Designing a minibinder against acyl carrier protein

The target is acyl carrier protein from Pseudomonadota.

Target sequence: MDSAALKEKLIAVLGQIQADSGLECPPLTGATKPIENLPKFDSKVWPVATTILATETGATIPNDVNIFVDETTKLPRSIDEIAAFVCALLKKQSEKEAAAA

Starting binder: SRFLREVKEVLKEAKQAFKDFKASYKGDKSLRVVSNGRKKLYKIAKKALRLVAQAGPDPEIDRLLDEIVSVIVSFFQTANAAEREVKAALANQ

Folding the sequences together gives this model.
């Protein structure tokens, strides 16, 4: 799955999460930072949202990885940055599976 | 209240699903069992998100929601570890 397709899926999933929660969802773009721009997107929600995103994308997201915050800079990620991060996880997962064959 | 009962029901469902996953995986260390567990976890996660969004400032409800989230995280971590274990075993065949 390329980064553009993953971005579209991420936008759809975040929008669905907000809709299922009965919350307003602003227009989502690559520049949107979920932590800053989505109502009630707090730390209780992050691990649950990660579980949903992992299921939808097929990514095995490690336990110590935060897709919503860059742990090096402590800054929230934009949708573009999250998509690139998850895409890199999917590529690494695929490379490990191919190497094991 | 009806909401409090719903929160308690989802917590019970989450704990039971996690228990069932651990038992199933112990008896059958396969990607199929992991996949089934992840599907169940997904459904529970969606219910939990709705409850978190709807919750007011009641401390008992907040504690139960934290417990639900904790079970979801533990289940997710356990499924990830199980998947790694099965994939490693298959790579060594």
């Amino acid at each position: 799955m390329d980064s553009a397709a993953l971005k579209e899926k991420l936008i759809a999933v975040l929008g669905q999460i907000q809709a299922d929660s009965g919350l307003e969802c602003p227009p989502l773009t690559g520049a949107t930072k979920p932590i800053e721009n989505l109502p009630k997107f707090d730390s209780k929600v992050w691990p649950v949202a990660t579980t949903i995103l992992a299921t939808e994308t097929g990514a095995t997201i490690p336990n110590d990885v935060n897709i919503f915050v860059d742990e090096t800079t402590k800054l929230p990620r934009s949708i573009d940055e999250i998509a690139a991060f998850v895409c890199a996880l999917l590529k690494k997962q695929s490379e490990k599976e191919a190497a094991a064959a | 209240s009806r909401f409090l009962r719903e929160v308690k029901e989802v917590l019970k469902e989450a704990k039971q699903a996690f228990k069932d996953f651990k038992a199933s995986y112990k008896g059958d260390k396969s990607l199929r069992v992991v996949s089934n567990g992840r599907k169940k976890l997904y459904k529970i996660a969606k219910k939990a998100l709705r409850l978190v969004a709807q919750a007011g400032p009641d401390p008992e409800i907040d504690r139960l929601l934290d417990e639900i989230v904790s079970v979801i995280v533990s289940f997710f971590q356990t499924a990830n570890a199980a998947e790694r274990e099965v994939k490693a075993a298959l790579a060594n065949q």

All structures and binding outcomes here are computational estimates, not measurements.

1. The first step is Y42K/L49Q, in binder helix 2. Y42 lies against target I52 and T55 and hydrogen-bonds to E56, while L49 nestles among target I17, V45, V48 and I52. Relative to the start, predicted binding deteriorates. K42 forms a salt bridge with target E56, but both new residues lose target I52, and Q49 also loses V48. Polar side chains probably cover this hydrophobic patch poorly. The starting sequence remains the working design.

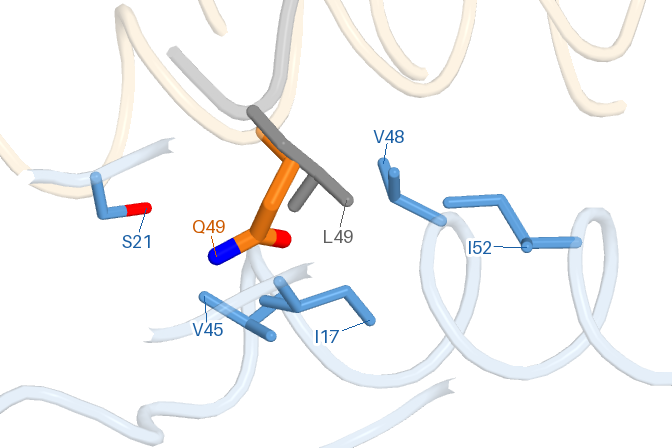
Binder L49Q beside target I17, V45, V48 and I52, with the old side chain gray, the new one orange and target residues blue. Each close-up shows one of several predicted models, with close polar atoms joined by dashes; only those that persist from model to model count as bonds in the text.

2. D62Y/D66E replaces two helix 3 aspartates, each salt-bridged to target K44. The result is expected to be a poorer binder and is set aside. Both new residues touch K44 without a salt bridge. Glutamate keeps the negative charge, so the pairing may also depend on side-chain length.

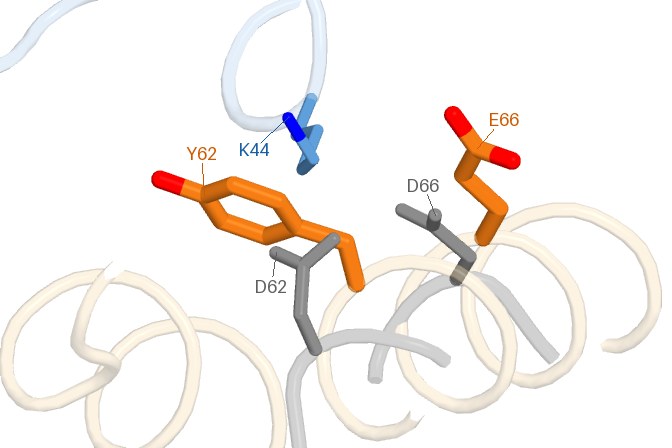
Binder D62Y/D66E around target K44.

3. V69E alters a helix 3 valine that rests on target V48. With this substitution, the binder is predicted to bind far worse, so valine stays. No reliable arrangement of the complex emerges, plausibly because burying a carboxylate against a nonpolar surface is costly.

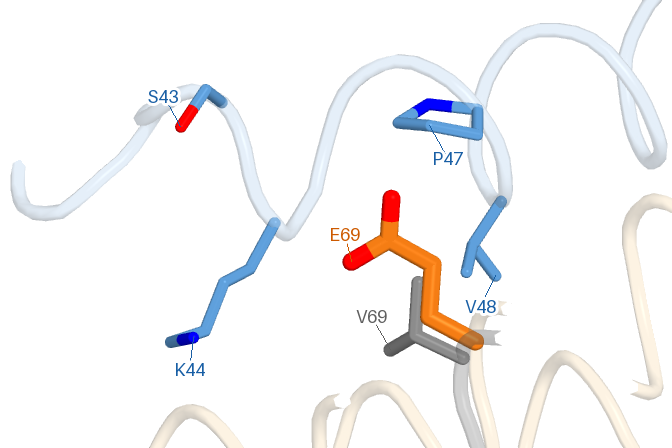
Binder V69E near target K44, P47 and V48.

4. K46M/R50H changes two helix 2 residues near target D20: K46 forms a salt bridge with it and R50 grazes it. The computed verdict is neutral, and neither substitution is kept. M46 contacts target Q16, D20 and I52, while H50 hydrogen-bonds to the D20 backbone. These contacts may offset the lost charge pair.

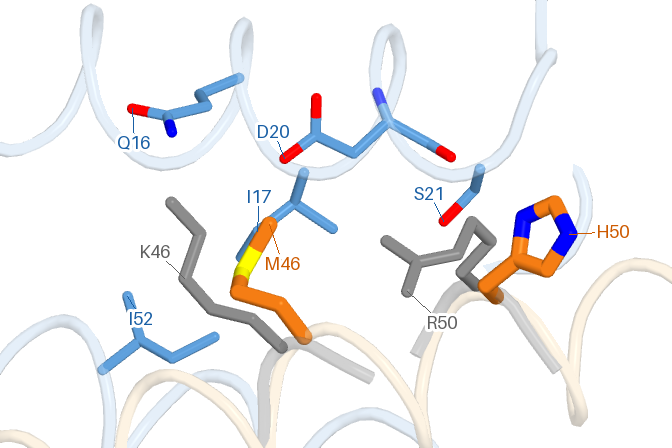
Binder K46M/R50H with target Q16, D20 and I52.

5. V69E/N80G alters the valine facing target V48 and a helix 3 asparagine that touches target T60 and hydrogen-bonds to the I61 backbone. For this variant, modelled binding deteriorates sharply, and it is discarded. Again the binder cannot be placed reliably. V69E alone has that effect, so the role of N80G is unknown.

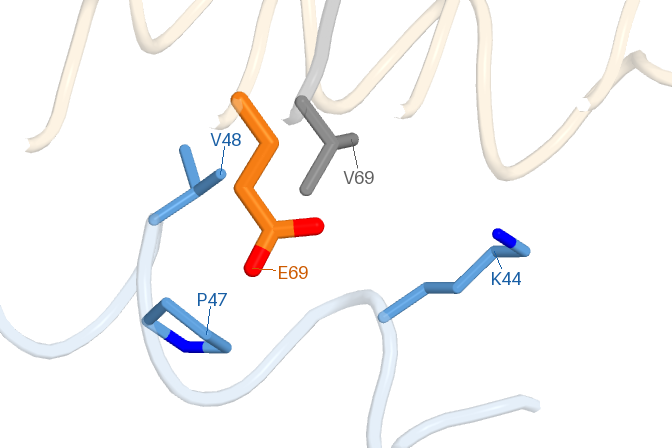
Binder V69E beside target K44, P47 and V48.

6. R84Q/K87Y lies late in helix 3, where R84 has no lasting target contact and K87 forms a salt bridge with target E97. Relative to the working design, predicted binding improves, and both substitutions are carried forward. Q84 hydrogen-bonds to target K96, Y87 to target E97, and binder E83 to target T60, although binder D62 loses its salt bridge. Glutamine may suit a nearby lysine better than positively charged arginine does, but this step cannot apportion credit.

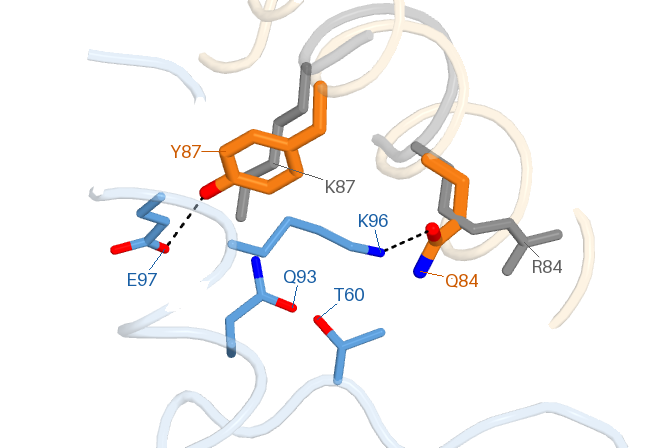
Binder R84Q/K87Y with target T60, K96 and E97.

7. V69Y/Q77T changes helix 3, where V69 now touches target K44 and V48, and Q77 touches target N63. This is expected to be a far poorer binder and is dropped. The new residues keep those partners, but binder A45 and K46 lose target I52, and binder Y42 loses its packing against target E56. A bulky tyrosine may wedge helix 2 away, though Q77T could contribute.

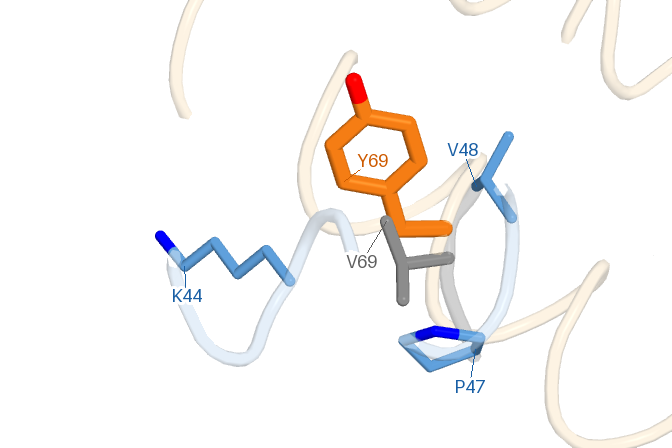
Binder V69Y against target K44, P47 and V48.

8. S70A/Q84R replaces a helix 3 serine with no stable target contact and the glutamine bonded to target K96. If both are changed, the binder is predicted to bind worse, so the working design stands. Neither new residue holds a target contact, and recovery of the binder's D62 salt bridge does not compensate. Losing the K96 hydrogen bond is a likely cause.

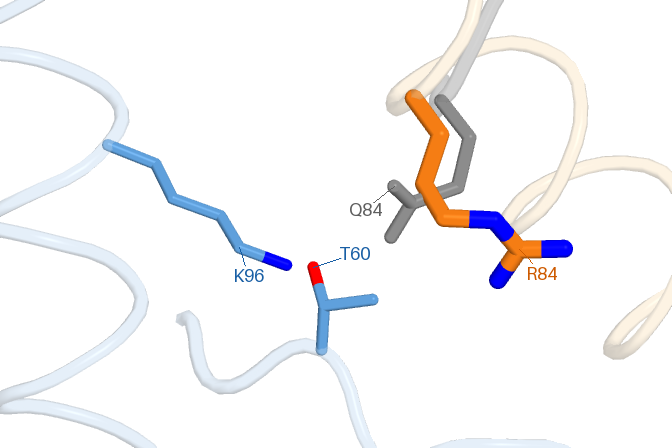
Binder Q84R near target T60 and K96.

9. R38K/D62P alters R38 in helix 2, which brushes target T55 and T60, and D62, now only grazing target K44. The computed verdict is a loss, and the pair is rejected. Those light contacts persist, but binder V69 slips from target V48 to P47, and binder N80 loses a hydrogen bond to target N63. Proline may disturb helix 3 by constraining its backbone.

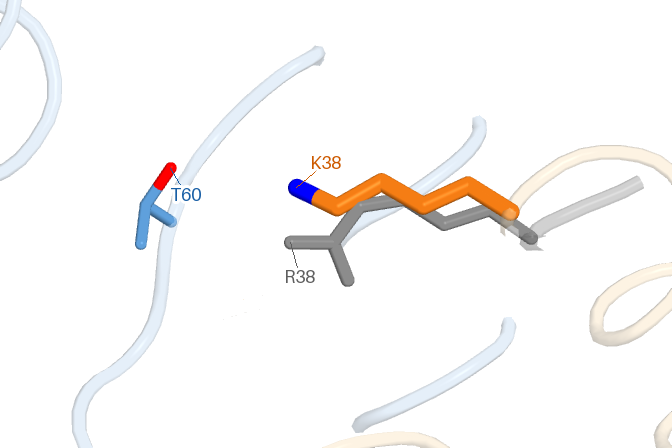
Binder R38K near target T60.

10. Q77N/E83M shortens the residue touching target N63 and replaces the glutamate hydrogen-bonded to target T60. For this variant, modelled binding deteriorates, and neither change is kept. N77 still reaches N63, but M83 only skims target T60 and Q93, and binder N80 loses its bond to N63. The missing hydrogen bonds may explain the decline.

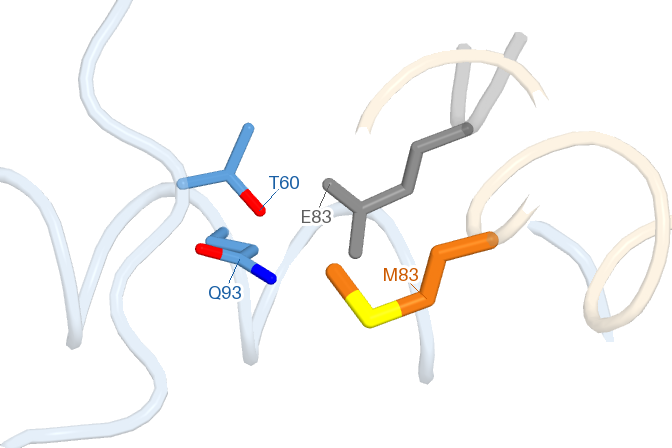
Binder E83M with target T60 and Q93.

11. R38Q substitutes the arginine that lightly touches target T55 and T60. Relative to the working design, predicted binding improves greatly, and R38Q is carried forward. Q38 merely brushes T55, but the binder shifts. Its K46 settles against target D20, its L65 meets target K44, and its D62 regains the K44 salt bridge, while its L41 and Y42 give up some packing. Removing a long, charged side chain at the rim may permit a better overall fit; glutamine's own contact does not explain the gain.

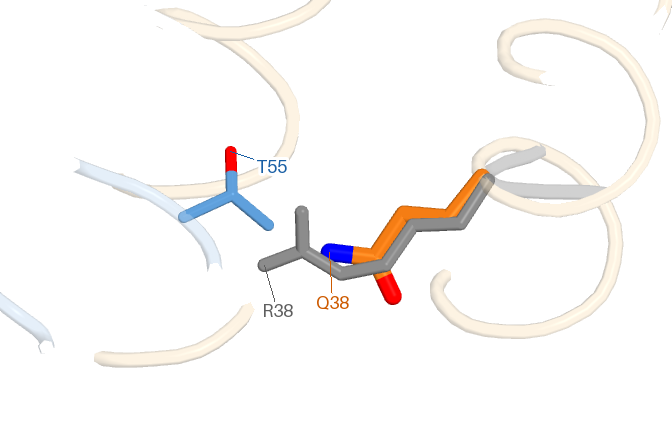
Binder R38Q near target T55, with the old binder superimposed on the new pose.

12. V71T/E83K changes two helix 3 residues that now lack persistent target contacts. The variant is expected to be a far poorer binder and is discarded. K83 grazes target G58, T60 and Q93, and the binder moves again, losing packing by its K46, A53 and L65 on target D20, L23 and K44, respectively. Charge reversal may drive the shift, or threonine may unsettle the helix.

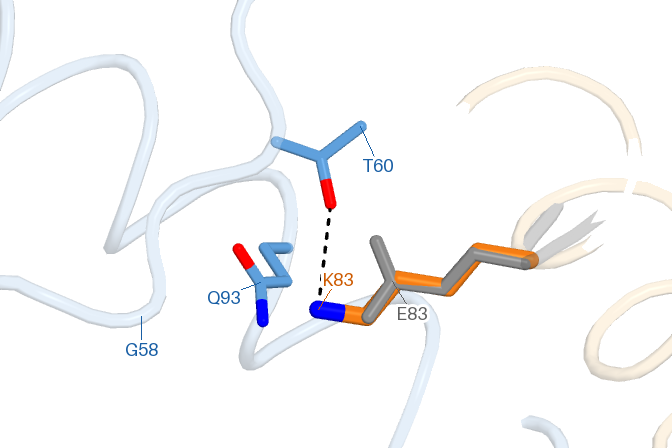
Binder E83K near target G58, T60 and Q93, with the old binder superimposed on the new pose.

13. D28E lengthens a binder loop residue that lies away from the target. With this substitution, the binder is predicted to bind about equally well, and D28 stays. E28 also makes no stable contact, so a change that preserves charge probably matters little here.

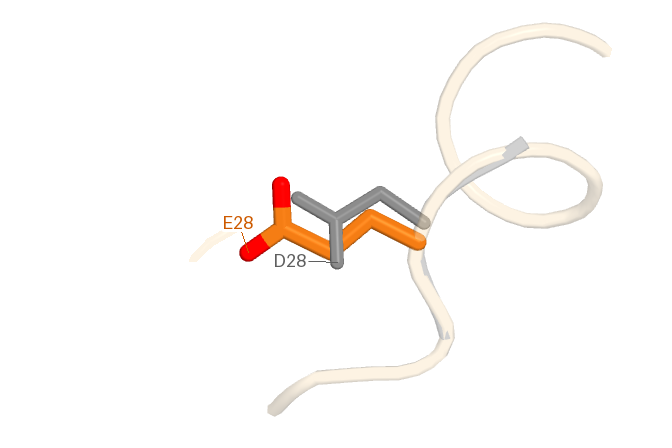
Binder D28E, with no target residue close enough to draw.

14. F18D/S70A alters helices 1 and 3 at positions without lasting target contacts. The computed verdict is neutral, and the pair is not adopted. Neither replacement engages the target. This tolerance of S70A points toward Q84R as the cause in step 8, although the surrounding design differs.

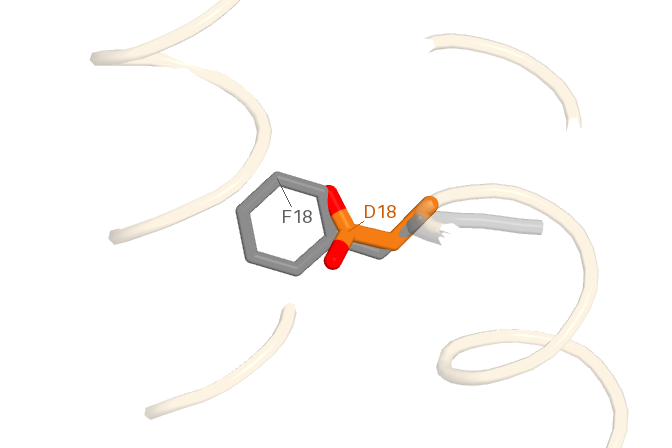
Binder F18D, with no target residue in drawing range.

15. D62S replaces an aspartate salt-bridged to target K44. For this variant, modelled binding is essentially unchanged, and D62 is retained. S62 hydrogen-bonds to the same lysine, suggesting that a small polar partner suffices here.

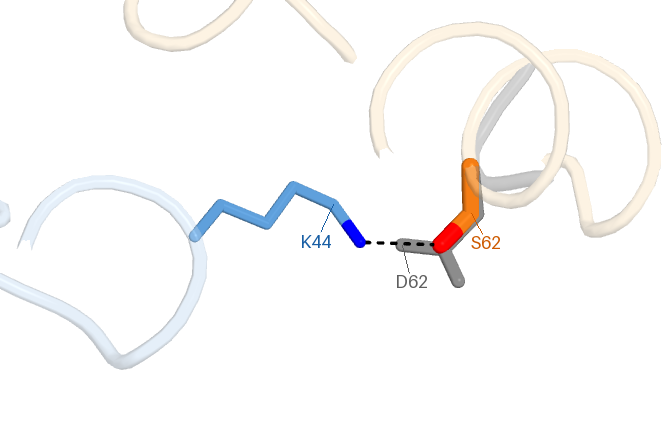
Binder D62S beside target K44.

16. R50Q changes a helix 2 arginine that skims target D20 and S21. Relative to the working design, predicted binding stays about level, and R50 remains. Q50 touches the same residues just as lightly, so the positive charge appears dispensable.

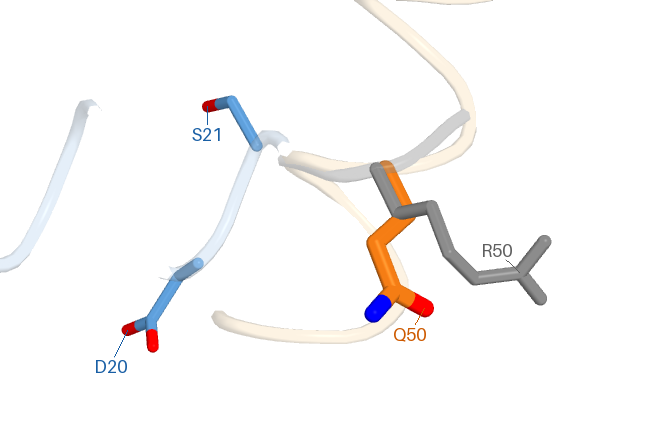
Binder R50Q near target D20 and S21.

The best design overall comes from step 11 and carries R38Q/R84Q/K87Y. It is predicted to bind far better than the start, with a confidently modelled interface.

Final binder: SRFLREVKEVLKEAKQAFKDFKASYKGDKSLRVVSNGQKKLYKIAKKALRLVAQAGPDPEIDRLLDEIVSVIVSFFQTANAAEQEVYAALANQ

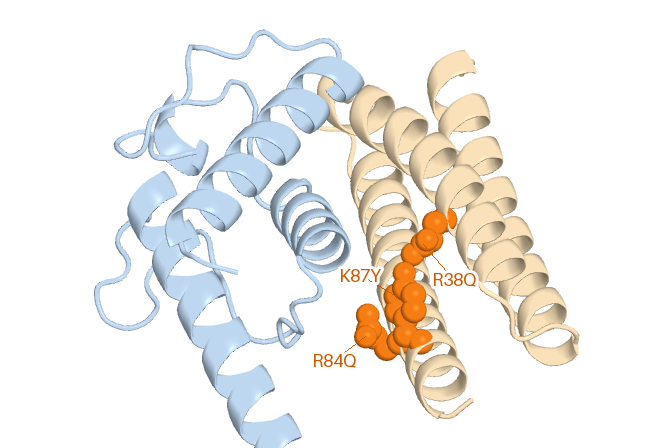
The final complex, with the target pale blue, the binder pale orange and the R38Q/R84Q/K87Y side chains as orange spheres.

The predictions favor a hydrophobic center built from binder helices 2 and 3. Binder L49 covers target I17 and V48, binder V69 and V73 meet target P47, with V69 also on V48, and the binder's aromatic Y42 and F76 lie against target I52. Position 69 appears to need a compact nonpolar side chain.

Around this center, the predictions favor polar partners: binder D66 and an aspartate or serine at 62 for target K44, and hydrogen bonds from binder Y42, Q77 and N80 to target E56, N63 and T55, respectively. At the rim, they prefer glutamine to arginine at binder position 38. The Q84/Y87 pair is favored when introduced, although neither is among the main final contacts.

The clearest thing to avoid is glutamate at binder position 69. Paired substitutions also caution against tyrosine there, polar residues at 49, tyrosine or proline at 62, and lysine or methionine at 83.